# A nanobody against the helix and strands of a bacterial pleckstrin homology domain

An arginine, long and positively charged, projects from a helix of the target, a Pleckstrin homology domain-containing protein from Flavobacterium. That helix and the neighboring strands form the site addressed here by a nanobody. All structures and effects on binding are computed by a model, and none is measured.

Target sequence: MRSVYEITVTKKGIKRKTLTSSKEEFIPYSSVLKVQTERIQGSYSDAGQITTGYFESTVFLENGTELLISPDHFENYHEIIVAIRSNVTN

Starting nanobody: QVQLQESGGGLVQAGGSLTLSCAVSGLTLSNLDMGWFRQAPGKEREFVAAISSRGGNTYYTDSVKGRFTISRDNAKNTVFLQMNSLKPEDTAVYYCAATALDSDDYYDYENFYYYWGQGTQVTVSS

This is the structural model for those sequences.
């Protein structure tokens, strides 16, 4: 379903704000197990291309939660992934 | 801030060799998938070679297989492209590219890469 979050990169983790409830939570980089990236194929009509293909990533957390990071929902997608990859111990 | 700086380009006779270097600052190379792309005059930019952050897997476009070798030195934060048996059709501006996205399936897509160098000219004379 549609993601309704804002994500802010900080020094020790990311802050996630749920827009529908205005709740905020902090996700430390140490809680990230792995990140997987997939390509979402673009779409076309008879009039031409409707959407451009793009990449999105799923962040897997220690508690079993998955966080979908997509440029469709996050202008700062690349910054988020860079921060996670640079700060995950392994 | 992340910067990629290519070097090692120049003029070389057909059959010759060049080594391109790409120095990375602002990010640790071991966390990056790296690629080389090239753009010949009047042509679209095309994939040349890639090296993954995990396991050091390497990938090449068909026209350079057996002639080009991509490698990395994580201690120097530098990626290399060894180009042997150069041909006039290898003449292009060569670009280093980097991404924090980790995948062995998408290395040849330009929009997989988010950081780009300014390019270095390679000219192969016949």
């Amino acid at each position: 379903m549609r993601s309704v979050y804002e994500i802010t990169v900080t020094k020790k983790g990311i802050k996630r704000k749920t827009l529908t409830s205005s709740k905020e939570e902090f996700i430390p980089y140490s809680s990230v197990l792995k990140v997987q990236t997939e390509r979402i194929q673009g779409s076309y009509s008879d009039a031409g291309q409707i959407t451009t293909g793009y990449f999105e990533s799923t962040v897997f957390l220690e508690n079993g939660t998955e966080l979908l990071i997509s440029p469709d929902h996050f202008e700062n997608y690349h910054e988020i992934i860079v921060a996670i990859r640079s700060n995950v111990t392994n | 801030q992340v910067q990629l700086q290519e070097s090692g380009g120049g003029l070389v006779q057909a059959g010759g060799s060049l080594t391109l270097s790409c120095a990375v600052s602002g990010l640790t190379l071991s966390n990056l998938d790296m690629g080389w792309f090239r753009q010949a005059p009047g042509k679209e930019r095309e994939f040349v070679a890639a090296i993954s952050s995990r396991g050091g897997n390497t990938y090449y476009t068909d026209s350079v297989k057996g002639r080009f070798t991509i490698s990395r030195d994580n201690a120097k934060n530098t990626v290399f492209l060894q180009m042997n048996s150069l041909k006039p059709e290898d003449t292009a501006v060569y670009y280093c590219a980097a991404t924090a996205l980790d995948s062995d399936d998408y290395y040849d897509y330009e929009n997989f890469y988010y950081y780009w160098g300014q390019g270095t000219q390679v000219t192969v004379s016949s």

Numbering runs sequentially along each chain, without an antibody scheme. Mutations always belong to the nanobody, and each design is made from, and compared with, the best so far, called the current lead. Initially, CDR3 spans the target's strands (T37, E38, R39, F55) and helix (Y77, H78, I81, V82, R85), while CDR1 and CDR2 touch only the helix.

## The strand face and the helix around R85

Design 1 introduces F112→M in CDR3, where phenylalanine rests against target F55. Predicted affinity declines from the current lead. The model finds no reliable pose, perhaps because flexible methionine offers F55 a less defined surface.

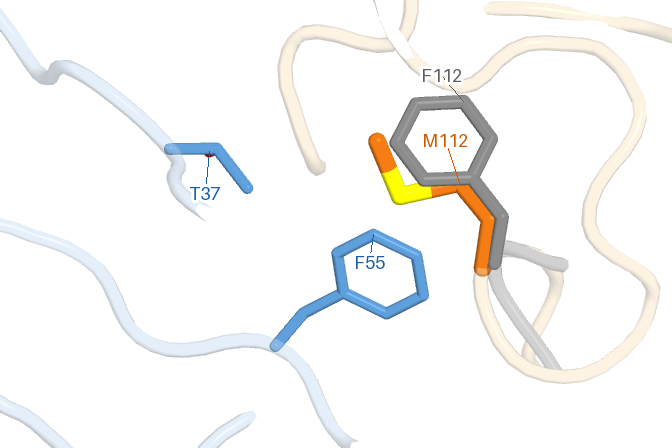
F112→M beside target T37 and F55, with the old side chain in gray, the new in orange and target residues in blue. Only one of the repeated predictions is pictured each time, with dashes for its possible hydrogen bonds; the text counts only contacts that most of the models share.

Design 2 makes D102→E in CDR3, at an aspartate lying against target R85. The mutation is predicted to favor complex formation and is carried forward. Glutamate keeps that contact and adds a salt bridge, probably because its extra methylene brings the carboxylate within reach of the arginine's charge.

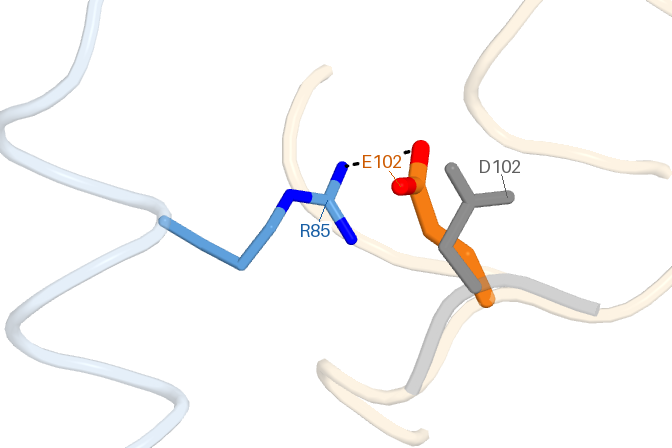
D102→E beside target R85.

Design 3 combines L32→M in CDR1 with R54→F in CDR2. The leucine grazes target R85, and the arginine has no stable partner on the target. The pair is a large predicted loss for binding. No dependable pose emerges, and such sparse original contacts do not explain why.

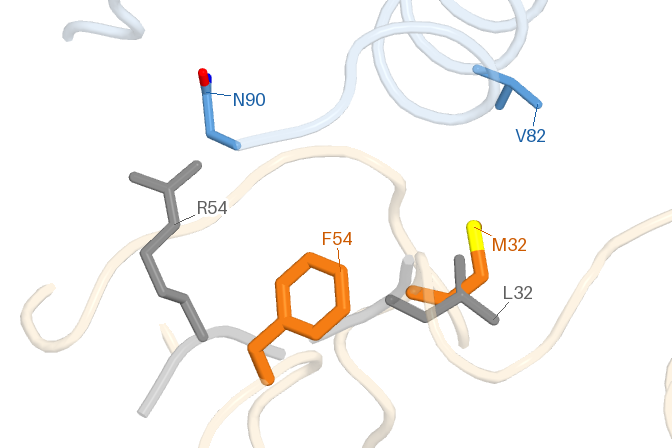
L32→M and R54→F with target V82 and N90.

Design 4 pairs T99→S with L101→F in CDR3. The threonine hydrogen-bonds to target H78, while the leucine sits between strands and helix, against T37, F55, Y77, H78 and I81. Computed affinity falls far below the current lead's. The complex cannot be placed with confidence. A phenyl ring may crowd the leucine's niche, although the serine could also contribute.

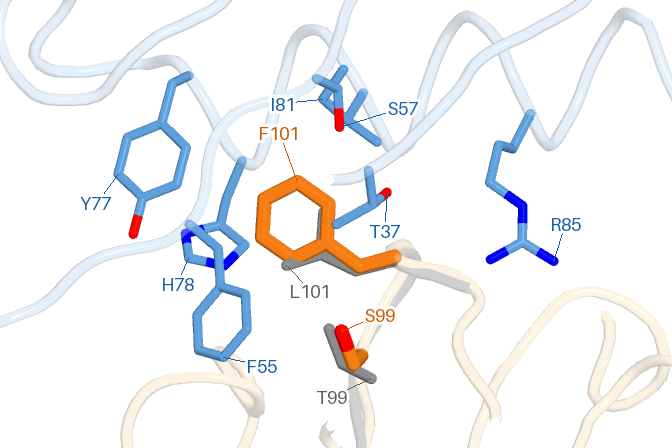
L101→F and T99→S with target T37, F55, S57, Y77, H78, I81 and R85.

Design 5 makes N31→I and D33→S in CDR1. Residue 31 hydrogen-bonds through its backbone to target R85, and D33 has no persistent target contact. The pair is expected to favor complex formation strongly, and both mutations join E102 in the current lead. I31 retains the backbone bond and packs against R85 and S86, while S33 still lacks a partner. Nanobody E102 gains backbone hydrogen bonding with target T37, and T99 loses its bond to H78. Added nonpolar packing is a plausible cause, but removing the aspartate's charge may matter too.

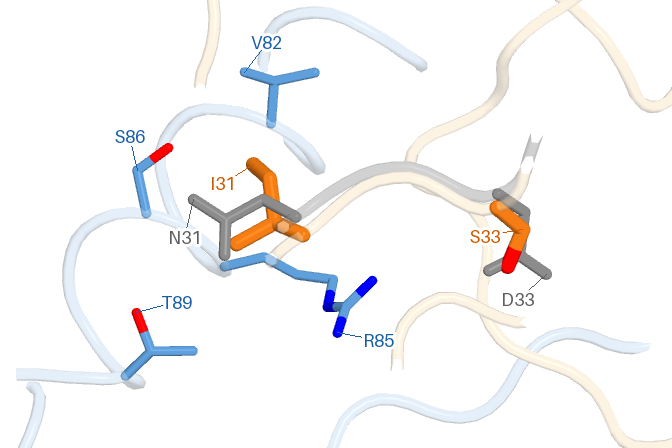
N31→I and D33→S with target V82, R85, S86 and T89.

Design 6 introduces E102→W and S103→V in CDR3. The glutamate bridges to target R85 and bonds to T37, which the serine only brushes. Together they are a predicted loss for binding. W102 packs on V35 and R85, and V103 on T37, but the salt bridge, the backbone pairing with T37 and the I31 bond to R85 disappear. The new packing apparently fails to repay those polar interactions.

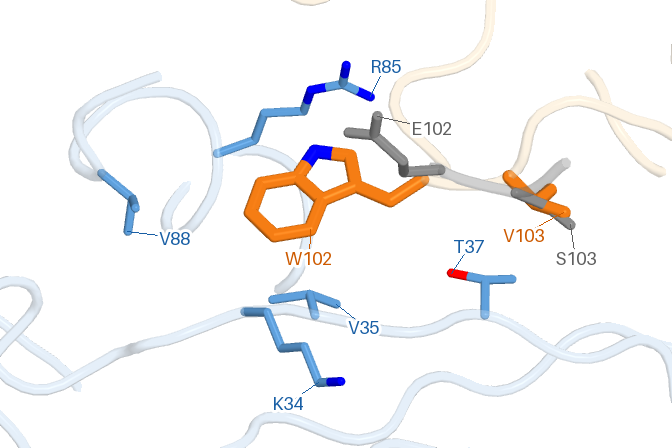
E102→W and S103→V with target K34, V35, T37, R85 and V88.

## CDR3 between the strands and the helix

Design 7 combines L101→V, at the leucine between strands and helix, with Y114→E, at a tyrosine lying on target Y77 and H78. Modelled affinity drops sharply from the current lead. No convincing pose remains. Valine may be too short for the niche, and glutamate lacks the tyrosine's flat surface, but their effects cannot be separated.

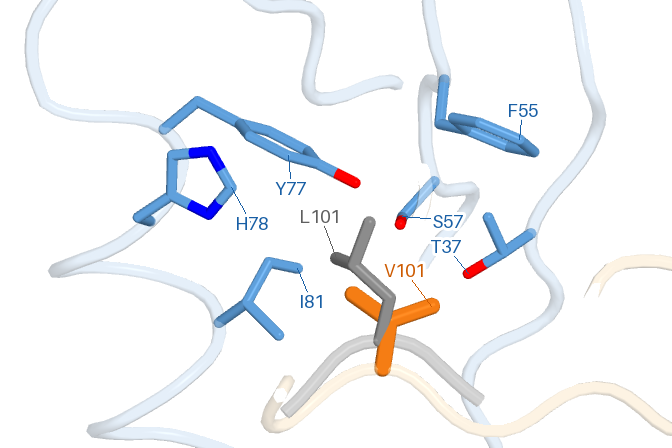
L101→V with target T37, F55, S57, Y77, H78 and I81.

Design 8 makes T99→H and Y109→M. The threonine now scarcely reaches target H78, and the tyrosine packs against R39 and F55. The pair is predicted to disfavor complex formation strongly. M109 keeps the same partners, but H99 finds none. Nanobody A100 loses its contacts with target H78 and V82, while E102 gains one with V35. This suggests a shifted loop, for which either mutation could be responsible.

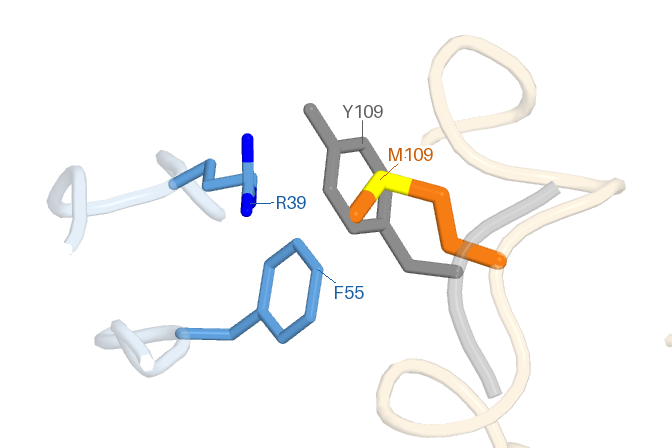
Y109→M with target R39 and F55.

Design 9 pairs I31→L, at the isoleucine against target R85 and S86, with L101→Y between strands and helix. The result is a large computed loss for binding. L31 keeps its backbone bond to R85 but packs only on S86, and Y101 retains the leucine's partners except I81. Nanobody E102 and Y106 also lose hydrogen bonding, so the bulkier ring may displace CDR3, though the two mutations remain confounded.

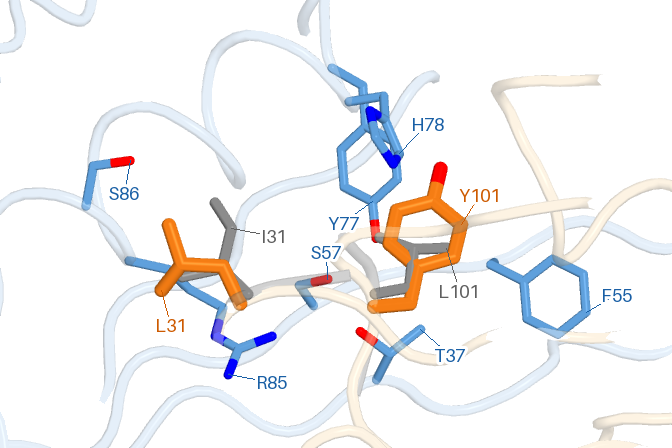
L101→Y and I31→L with target T37, F55, S57, Y77, H78, R85 and S86.

Design 10 makes F112→L at the phenylalanine resting on target F55. Predicted affinity is about level with the current lead, which is retained. Leucine still packs on F55, although nanobody Y106 loses its packing on E38 and its bond to the R39 backbone. Aromaticity thus seems dispensable here, with branched leucine a better substitute than linear methionine was in the starting design.

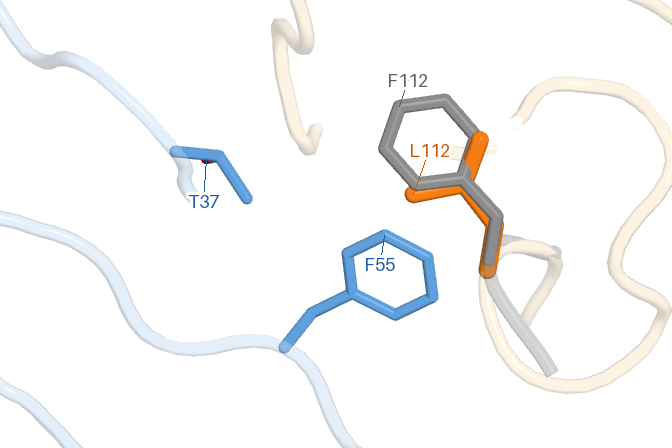
F112→L with target T37 and F55.

## The H78 end of the helix and the flanking contacts

Design 11 introduces Y114→R at the tyrosine covering target Y77 and H78. The model expects it to disfavor complex formation. Arginine stays against H78 and forms a salt bridge with target E79, and nanobody T99 regains its bond to H78. However, residue 114 leaves Y77 and A100 stops packing on H78, suggesting that close packing is worth more here than an added charge pair.

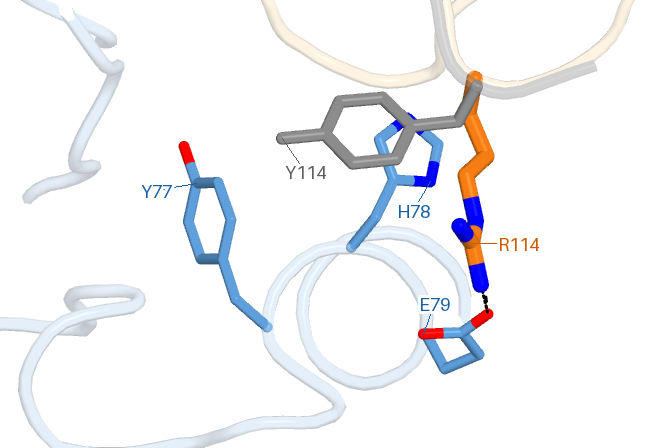
Y114→R with target Y77, H78 and E79.

Design 12 couples Y114→R, again at the Y77 and H78 contact, with I31→F beside target R85 and S86. This is a large predicted loss for binding. F31 extends its packing to V82 but forfeits the backbone bond to R85, and R114 touches only H78. Nanobody E102 also loses its backbone pairing with T37. Since Y114→R alone costs less, the phenylalanine probably adds a penalty, perhaps by holding CDR1 away from the helix.

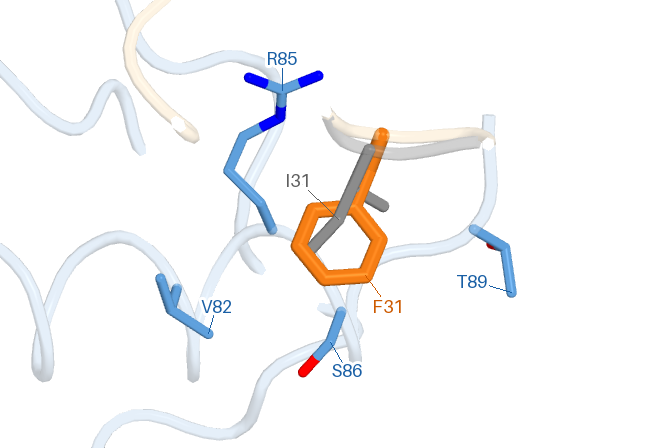
I31→F with target V82, R85, S86 and T89.

Design 13 makes Y106→L and Y115→F in CDR3. Y106 packs on target E38, R39 and F55 and hydrogen-bonds to E38 and the R39 backbone, while Y115 lies against H78. Computed affinity declines steeply from the current lead. L106 keeps only the R39 and F55 packing, and F115 stays on H78. Nanobody E102 detaches from T37 and A100 no longer packs on H78, pointing to a wider rearrangement attributable to neither mutation alone.

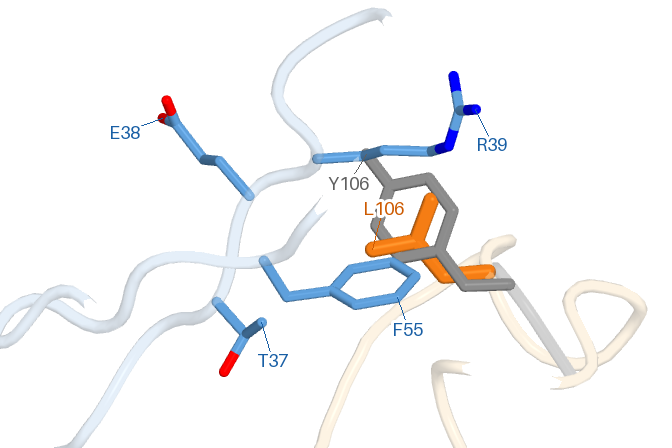
Y106→L with target T37, E38, R39 and F55.

Design 14 introduces Y114→S by itself, at the ring on target Y77 and H78. It is predicted to disfavor complex formation markedly. Serine touches H78 but not Y77, and nanobody A100 and Y115 both lose contact with H78. The tyrosine's bulk seems to support its neighbors, a role that long arginine may partly fill and serine cannot.

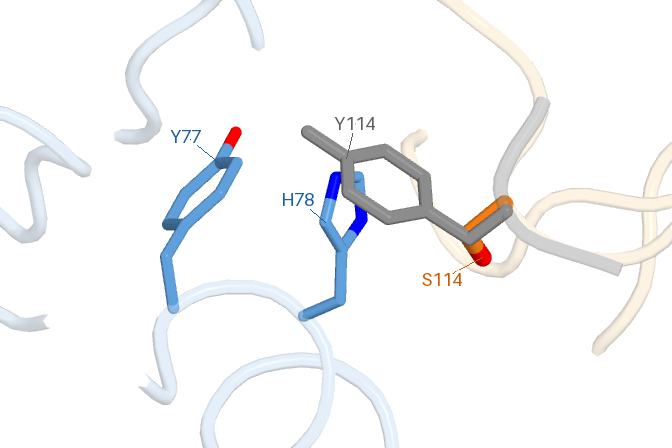
Y114→S with target Y77 and H78.

Design 15 makes Y115→G, removing a side chain that lies on target H78. The mutation is a large modelled loss for binding. Glycine makes no lasting contact, and although nanobody Y114 gains packing on V82, A100 parts from H78 and E102 loses its backbone pairing with T37. Lost bulk and a more flexible backbone may both loosen CDR3.

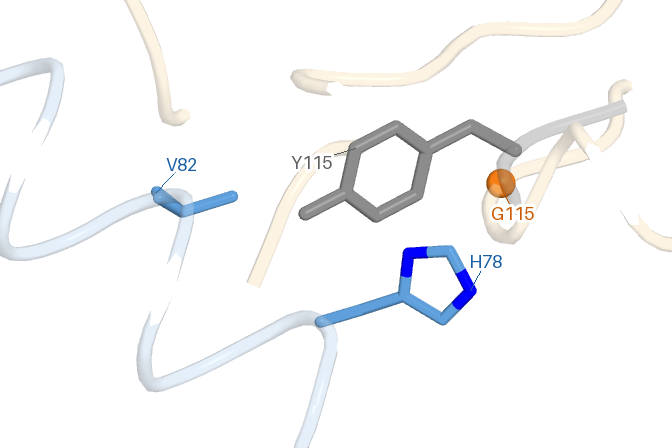
Y115→G with target H78 and V82.

## The strands at R39 and F55

Design 16 introduces Y109→E at the tyrosine packed against target R39 and F55. Predicted affinity falls below the current lead's. Glutamate stays against R39 and forms a salt bridge with it, but gives up F55, and nanobody E102 loses its bonding to T37. The charge pair apparently cannot replace a ring that covers both target residues.

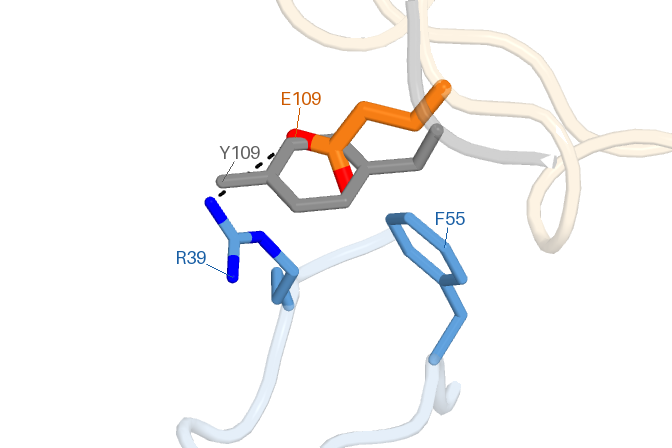
Y109→E with target R39 and F55.

Design 17 makes Y106→H at the tyrosine that bonds to target E38 and R39 and packs on them and on F55. It is expected to leave complex formation essentially unaffected, and the current lead stands. Histidine keeps the R39 and F55 packing without the hydrogen bonds or the E38 contact, suggesting that these add little when a flat ring remains.

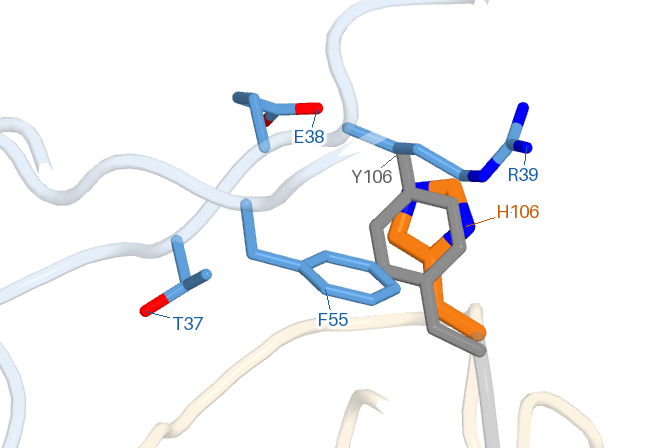
Y106→H with target T37, E38, R39 and F55.

## What the target asks of a binder

The best design overall is design 5, carrying N31→I, D33→S and D102→E. It is predicted to bind far better than the starting nanobody, with moderate confidence in the modelled interface.

Final nanobody: QVQLQESGGGLVQAGGSLTLSCAVSGLTLSILSMGWFRQAPGKEREFVAAISSRGGNTYYTDSVKGRFTISRDNAKNTVFLQMNSLKPEDTAVYYCAATALESDDYYDYENFYYYWGQGTQVTVSS

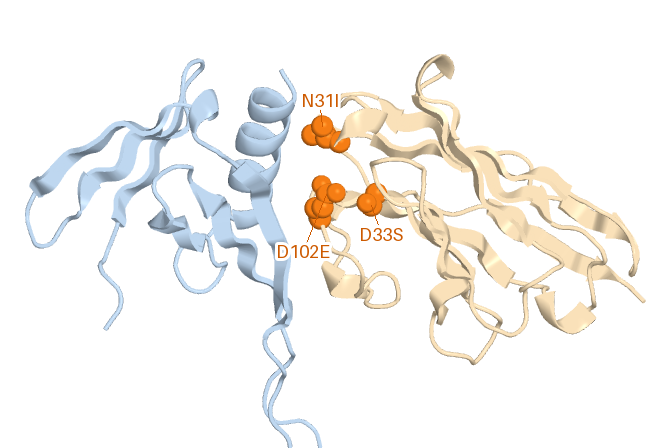
The final complex, with the target in pale blue, the nanobody in pale orange and side chains that differ from the start as orange spheres.

At target R85, the predictions favor a glutamate at nanobody position 102, long enough to form a salt bridge while its backbone pairs with T37. They also favor isoleucine at 31 against R85 and S86, examined only together with serine at 33. Between strands and helix, leucine remains the preferred residue at 101: smaller and aromatic replacements all fare far worse, although each came with another mutation.

On target Y77 and H78, the predictions favor tyrosines at 114 and 115, with A100 held against the helix. Around R39 and F55, they favor tyrosine at 109, tyrosine or histidine at 106, and phenylalanine or leucine at 112. The changes to avoid are shrinking 114 or 115, placing methionine at 112 or phenylalanine at 31, and trading ring packing at 109 or 114 for a salt bridge.